The target is a VOC domain-containing protein from a Chloroflexota bacterium. Its binding site is a stretch of β-strands bearing histidines, aromatic side chains and acidic groups, bordered by helices and loops.

Target sequence: MTTASLLSNGPVMSRAIVIAATAAHKPRLVSDGLVSVSSPLVSSEDRRMDNEKMGIKRLDHVCWAVERIDDALPLLTDLMGMTVEGRFENKEVGFRGVGLRVPGGTGHFELLEPSGESSYLHRFLRDRGPGLHHVTFEVEDIDRAAAAIREFGIEPMGGVQRSHGWAETYIHPKDSGGVLFQFYVEEEPHEHPHADDQIAHSHEYDSTE

Starting minibinder, 73 residues: MEKSVFERLREKLRRRFPDADEDDIEDLMIANVAVEYARLMRLMKRNGDFSDDEIIVSQEAFEEYMLATVLSD

In silico complex, binder last:
């Protein structure tokens, strides 16, 4: 029996050992403010203030639902220069997916296609067509984000939910013109499996001897 | 019969979103599963030797992750 069992936590031996090129090459120049001659001067502190209403820190990822990954993927990789970072298939929700890194930034794309006749994506694609399923933002403070949504005149879907150091709130597609918006904070990471301990290849069939 | 990880997630979403209809629950299932694949992939990339690799996340490994995180008590 291989050590691919749940309790083995996938020893590092089940992972490819690769020479990691550290991708922490993102030097940041502060943005050069563009000042129009017709505008009052705005201090750099005001321009760098945390997105006053919601406190959005970054775009985490977008999820693009399509009929076929193979038809959409070359646009993202060959034209836009995104890099495939991983693939997955979920037979219960019924999708195959590709995760991609966006050049020059920290945000990611997820590209999903339906897998199987019972796929939850069939309804989305039938009713709304290919398009953005959801967009996820990291925010500074989940209560501030929810309050900003309410001040805008929208009731956050499900209110604020907190679980295990994760806090989140949502804007329902009926309120956004068709996109589910998710906002989150990782307030304190749970004890969750270290990546070295996770088995990512448990579907491989090795001869268990 | 024992409930799958995804049946348990669906039940959790129904409790969290008591006014959601079936379409809403399906959309939430897609979003919650997709975001957790993204989180797991980011965790694996952050932890060293996988930063340049293409990672294949098996459904079995993903289910272990979900049990330890989203569905933990």
């Amino acid at each position: 029996m291989t050590t691919a069992s749940l309790l083995s936590n996938g020893p590092v031996m089940s992972r490819a050992i690769v020479i990691a090129a550290t991708a922490a090459h993102k030097p940041r120049l502060v943005s050069d403010g563009l000042v129009s001659v017709s505008s009052p001067l705005v201090s750099s502190e005001d321009r760098r203030m945390d997105n006053e209403k919601m406190g959005i820190k970054r775009l985490d990822h977008v999820c693009w639902a399509v009929e076929r990954i193979d038809d959409a993927l070359p646009l993202l990789t060959d034209l836009m220069g995104m890099t495939v970072e991983g693939r997955f298939e979920n037979k219960e929700v019924g999708f195959r997916g590709v995760g991609l890194r966006v050049p020059g930034g920290t945000g990611h794309f997820e590209l999903l296609e339906p897998s199987g006749e019972s796929s939850y994506l069939h309804r989305f694609l039938r009713d709304r067509g290919p398009g953005l399923h959801h967009v996820t933002f990291e925010v500074e403070d989940i209560d501030r984000a929810a309050a900003a949504i309410r001040e805008f005149g929208i009731e956050p879907m499900g209110g604020v939910q907190r679980s295990h150091g994760w806090a989140e709130t949502y804007i329902h597609p009926k309120d956004s013109g068709g996109v589910l918006f998710q906002f989150y904070v990782e307030e304190e990471p749970h004890e969750h499996p270290h990546a070295d301990d996770q088995i990512a290849h448990s579907h491989e069939y090795d001869s268990t001897e | 019969m024992e409930k799958s990880v995804f049946e348990r997630l669906r039940e959790k979403l129904r409790r969290r979103f008591p006014d959601a209809d079936e379409d809403d629950i399906e959309d939430l299932m897609i979003a919650n599963v997709a975001v957790e694949y993204a989180r797991l992939m980011r965790l694996m990339k952050r932890n060293g030797d996988f930063s340049d690799d293409e990672i294949i996340v098996s459904q079995e490994a993903f289910e272990e992750y979900m049990l330890a995180t989203v569905l933990s008590d």

The binder lays its second helix across the site and pairs a short strand with the target's E85 and R87. Nothing here is measured in a lab: every structure and outcome is a computational prediction. Each round alters the baseline, the best design so far, which is initially the starting sequence.

Round 1 makes L43F in the binder's second helix, where the leucine only grazes the target's P193. The predicted effect on binding is neutral, so the baseline stays. The phenylalanine finds no lasting partner, suggesting that extra bulk has little to grip here.

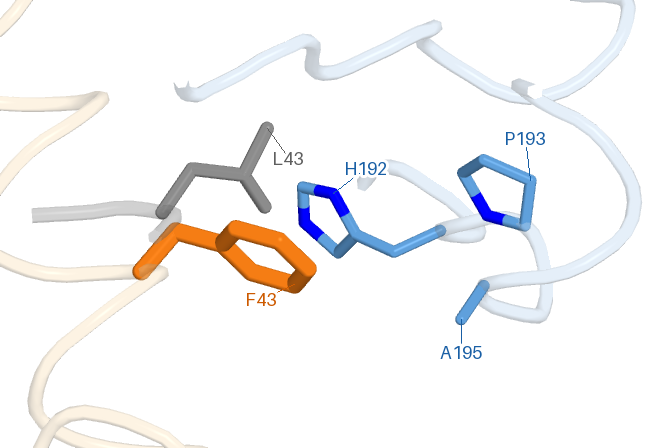
L43F near the target's H192, P193 and A195, with the old side chain gray, the new one orange and target residues blue. Each close-up shows one of several predicted models, with close polar atoms joined by dashes; the description keeps to bonds found in a majority of the models.

Round 2 makes A34Y/E54W. The binder's A34, in the second helix, lightly brushes the target's F95, E110, L112 and H134, while E54, in a loop, rests on V84 and forms a salt bridge with R87. The variant's predicted hold on the target is weaker, and it is dropped. Y34 presses against the target's H61, F88 and E110, and W54 lies on V84, E85 and R87 without the salt bridge. The binder shifts, losing contacts at V33 and V35 and the backbone hydrogen bond from A38 to the target's E110. Tyrosine may be too large for its space, though neither change is tested alone.

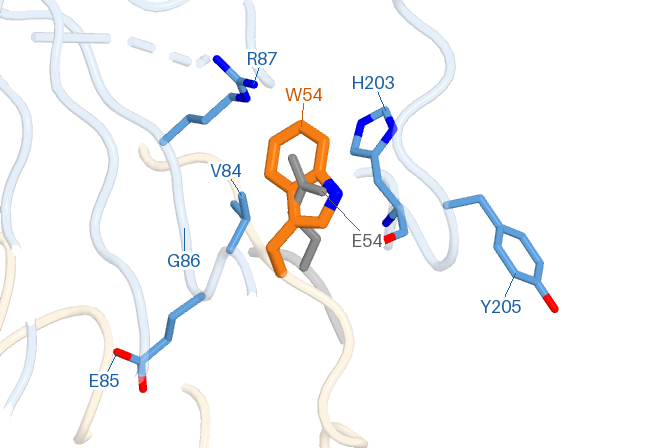
E54W with the target's V84, E85, G86 and R87.

Round 3 makes F50L in a binder loop, where the phenylalanine leans on the target's R15. This design is predicted to match the baseline and is not kept. The leucine makes no consistent contact, so the ring's original contact probably contributes little.

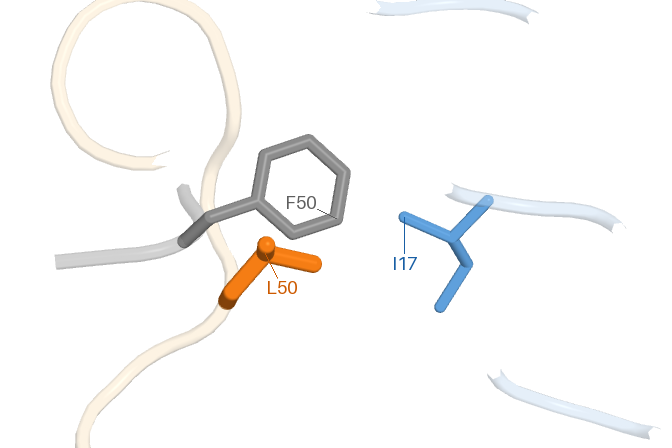
F50L near the target's I17, with the old binder laid onto the new pose.

Round 4 makes A38L in the second helix, where the alanine's backbone hydrogen-bonds to the target's E110. Against the baseline, A38L likely wins on predicted binding, and it is carried forward. The leucine packs against the target's H61 and E110. As the binder resettles, its R42 gains hydrogen bonds to the target's H108 and the backbone of D60. The longer side chain plausibly fills space that alanine leaves empty, since even polar residues offer rings and carbon atoms to pack against.

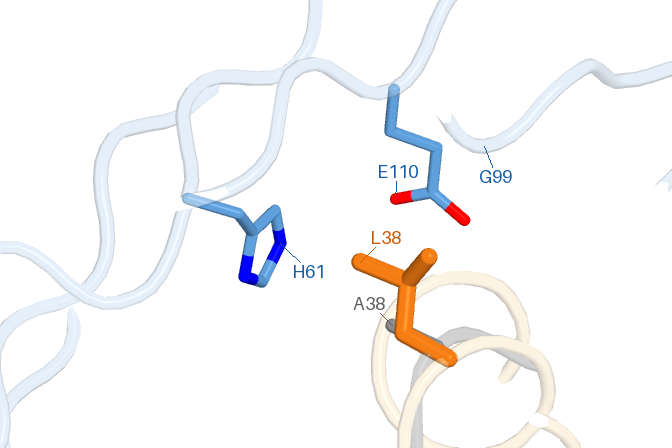
A38L with the target's H61, G99 and E110.

Round 5 makes R16K in the first helix. The arginine lies against the target's Q161 and hydrogen-bonds to it and to the backbone of G158. In the model, R16K probably binds the same as the baseline, which stays. Lysine keeps the positive charge and the packing on Q161, to which it makes a backbone hydrogen bond, so arginine's particular bonds appear dispensable.

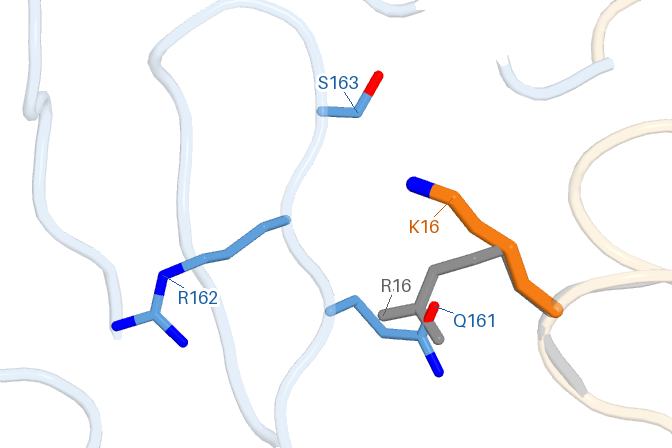
R16K with the target's Q161, R162 and S163, with the old binder laid onto the new pose.

Round 6 makes D23S/L43I, both in the second helix. The binder's D23 forms a salt bridge with the target's R123, while L43 has no regular partner. The variant may well bind as tightly as the baseline, by prediction, and is set aside. Serine hardly reaches R123, and isoleucine finds nothing to hold. The lost bridge may matter little because the binder has other acidic residues nearby.

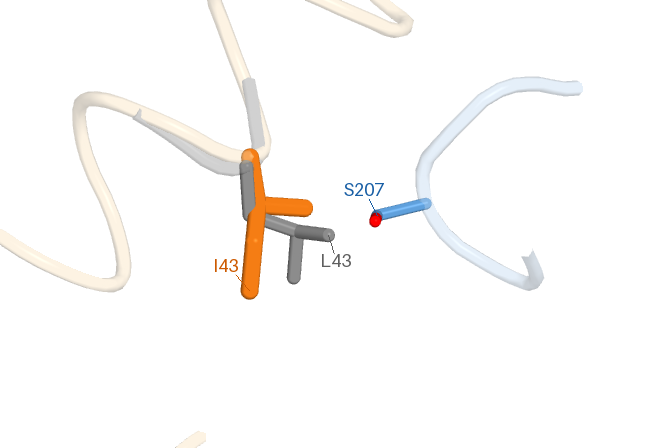
L43I near the target's S207, with the old binder laid onto the new pose.

Round 7 changes one of those neighbors with E26Q. The glutamate packs against the target's Y120 and pairs with R123. The computed verdict is neutral, and the change is not adopted. Glutamine gives up the charge but still lies on Y120, suggesting that a similar shape is enough here.

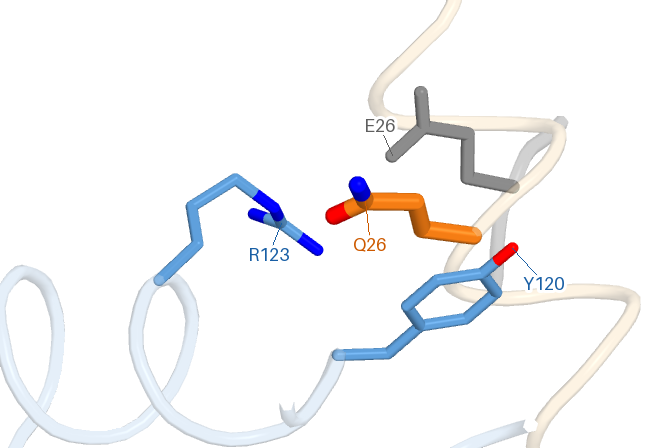
E26Q with the target's Y120 and R123.

Round 8 makes E54P, replacing the loop glutamate that touches the target's V84 and bridges to R87. The binder's modelled hold is essentially unchanged, so the baseline stands. Proline keeps only the V84 contact. The salt bridge therefore looks optional, which makes its loss a poor explanation for round 2.

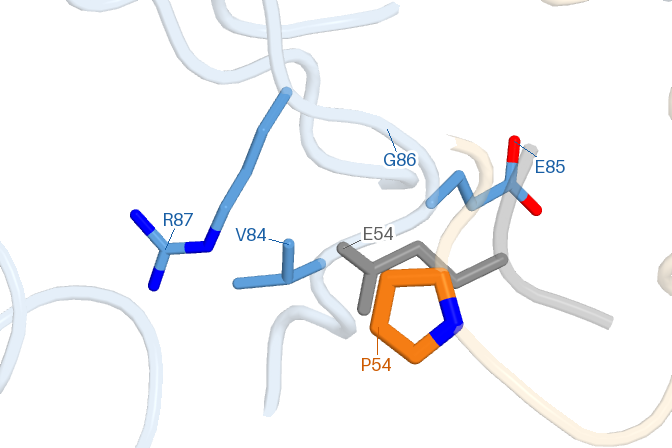
E54P with the target's V84, E85, G86 and R87.

Round 9 makes A31H/V35T, one turn apart on the second helix. The binder's A31 touches the target's H134, and V35 touches H61 and W166. This design is predicted to outperform the baseline and replaces it, so both changes join A38L. H31 reaches the target's H134, Y170, L180 and Q182, hydrogen-bonding to Q182. T35 no longer touches W166 but adds a hydrogen bond to H61. The binder's A34 also settles onto the target's F95 and L112, while a few contacts elsewhere disappear. Histidine and threonine can both pack and hydrogen-bond, which plausibly suits this partly polar surface, but the gain cannot be assigned to either alone.

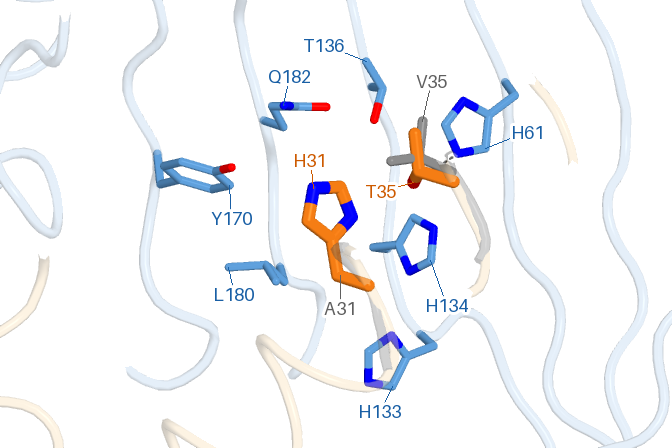
A31H/V35T with the target's H61, H134, Y170, L180 and Q182, with the old binder laid onto the new pose.

Round 10 makes V33T/R42L in the same helix. The binder's V33 sits against the target's N90, V93 and F95. Its R42 bonds to D60 and H108 but also lies near the positively charged R58. The pair likely ties with the baseline on predicted binding and is left behind. T33 retains V93 and F95, while L42 packs against the target's E85 and H108. New packing and relief from charge repulsion may offset the lost polar bonds.

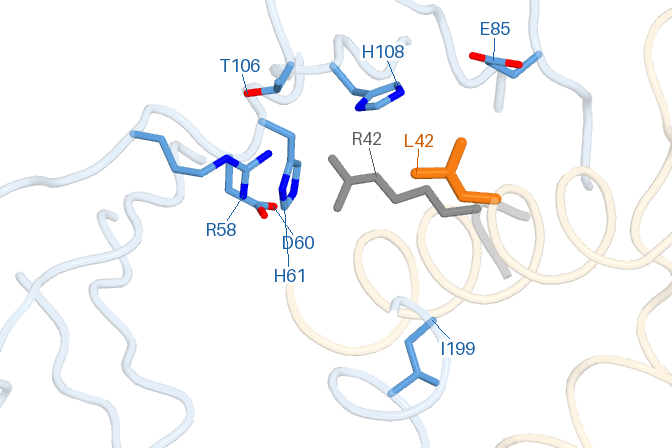
R42L with the target's R58, D60, E85 and H108.

Round 11 makes E26Q/D53R. The binder's E26 again starts against the target's Y120 and R123, while D53, in a loop, just skims E85. The model suggests about the same binding, and neither change is kept. Q26 stays on Y120 and hydrogen-bonds to R123. R53 still only skims E85, so the charge reversal apparently creates no useful ion pair.

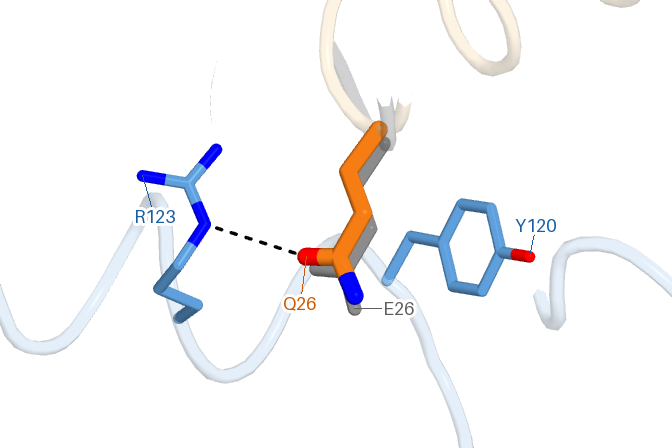
E26Q beside the target's Y120 and R123.

Round 12 makes L43M/E64F. In this baseline, the binder's L43 touches the target's Q198, and E64, in the third helix, touches the target's R15. The variant is expected to bind about as tightly as the baseline, which remains. M43 and F64 merely graze the target's A20 and M13, respectively. Neither greasy side chain seems to find a pocket.

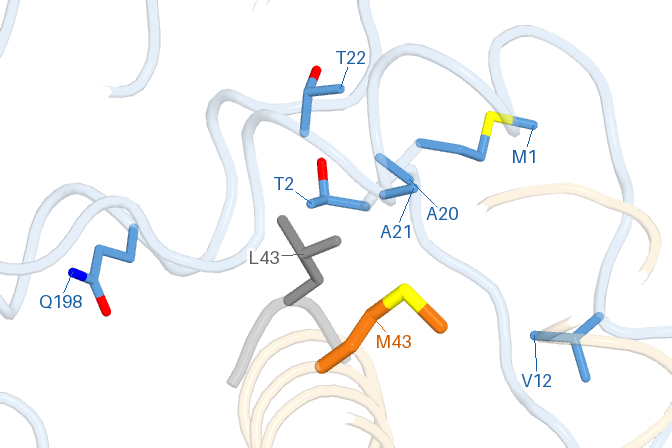
L43M with the target's A20, A21, T22 and Q198.

Round 13 makes R15Q/L43F. The binder's own R15, in the first helix, has no persistent target contact, and L43 rests on the target's Q198. The predicted effect is neutral, and the baseline is retained. Q15 remains unengaged, while F43 meets the target's A23. Position 43 has different partners in different models, which suggests a loose edge of the interface.

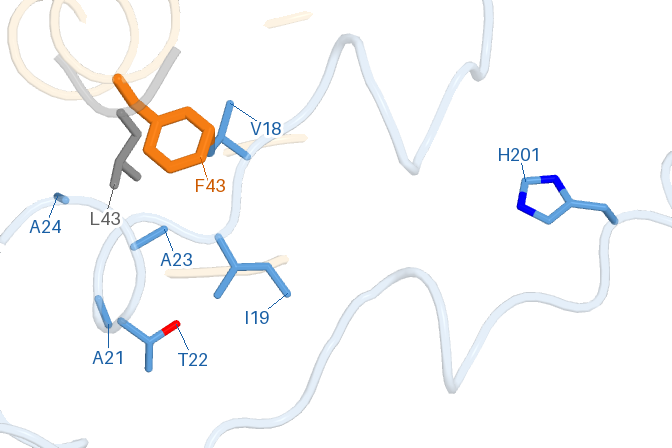
L43F with the target's A21, T22, A23 and A24.

Round 14 makes F50Y/E54Y in the loop before the binder's strand. F50 now rests on the target's I17, and E54 still engages V84 and R87. The computed hold on the target is about the same, so the pair is not carried forward. Y50 has no stable partner, while Y54 lies along the target's V84, G86 and R87 and hydrogen-bonds to R87. An aromatic ring thus seems tolerated at 54, adding to the suspicion, still unproven, that A34Y causes the loss in round 2.

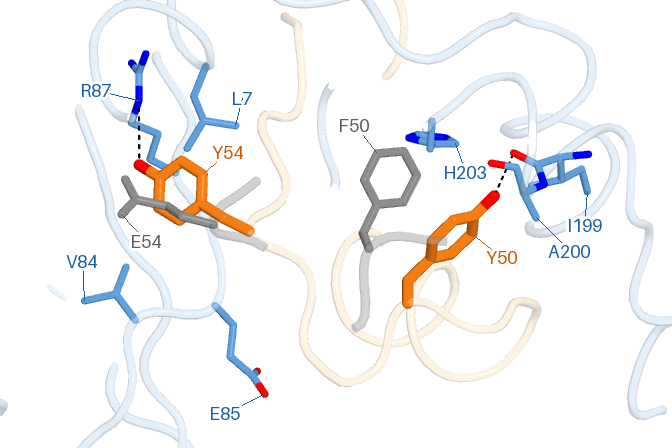
F50Y/E54Y with the target's L7, V84, E85 and R87.

Round 15 makes E26Q alone on the current baseline, where the glutamate lies on the target's Y120 and bridges to R123. It is predicted to match the baseline, which stays. Glutamine preserves the packing and replaces the bridge with a hydrogen bond, again suggesting that the charge is unnecessary.

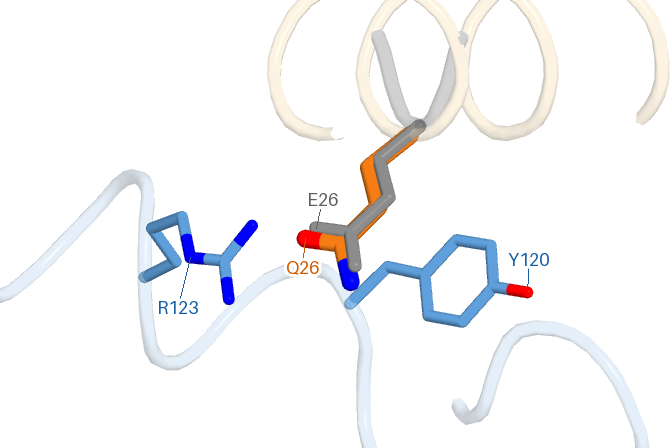
E26Q next to the target's Y120 and R123.

The best design overall is the one from round 9, carrying A31H/V35T/A38L. It is predicted to bind better than the start, with a confidently modelled interface.

Final sequence: MEKSVFERLREKLRRRFPDADEDDIEDLMIHNVATEYLRLMRLMKRNGDFSDDEIIVSQEAFEEYMLATVLSD

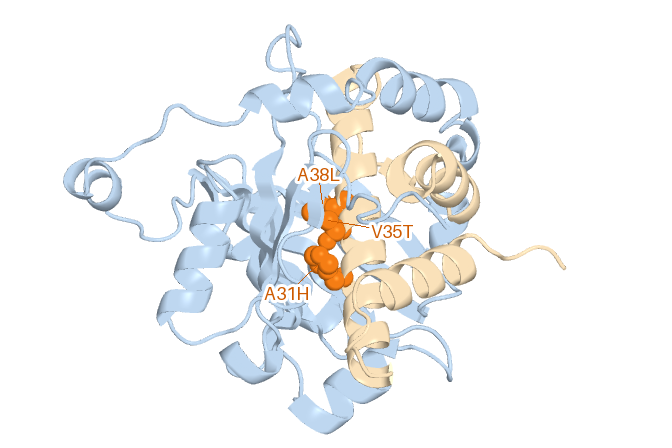
The whole final complex, with the target pale blue, the binder pale orange and the side chains that differ from the start as orange spheres.

The predictions favor a close fit along the middle of the binder's second helix. That means leucine at 38 against the target's H61 and H108 and, as a pair, histidine at 31 and threonine at 35 to pack and hydrogen-bond with Q182 and H61. The binder's I30 and Y37 cover hydrophobic patches around the target's Y120 and F88, and I55 and V57 supply backbone strand pairing, though no round tests these four.

Position 34 is probably best kept small, since the only predicted loss includes a tyrosine there. The individual salt bridges from binder positions 23, 26, 42 and 54 appear replaceable, and the substitutions tried at 43, 50, 53 and 64 bring no predicted gain. The models favor filling central gaps while satisfying the target's polar groups, and they advise against crowding the helix or relying on added bulk at the rim.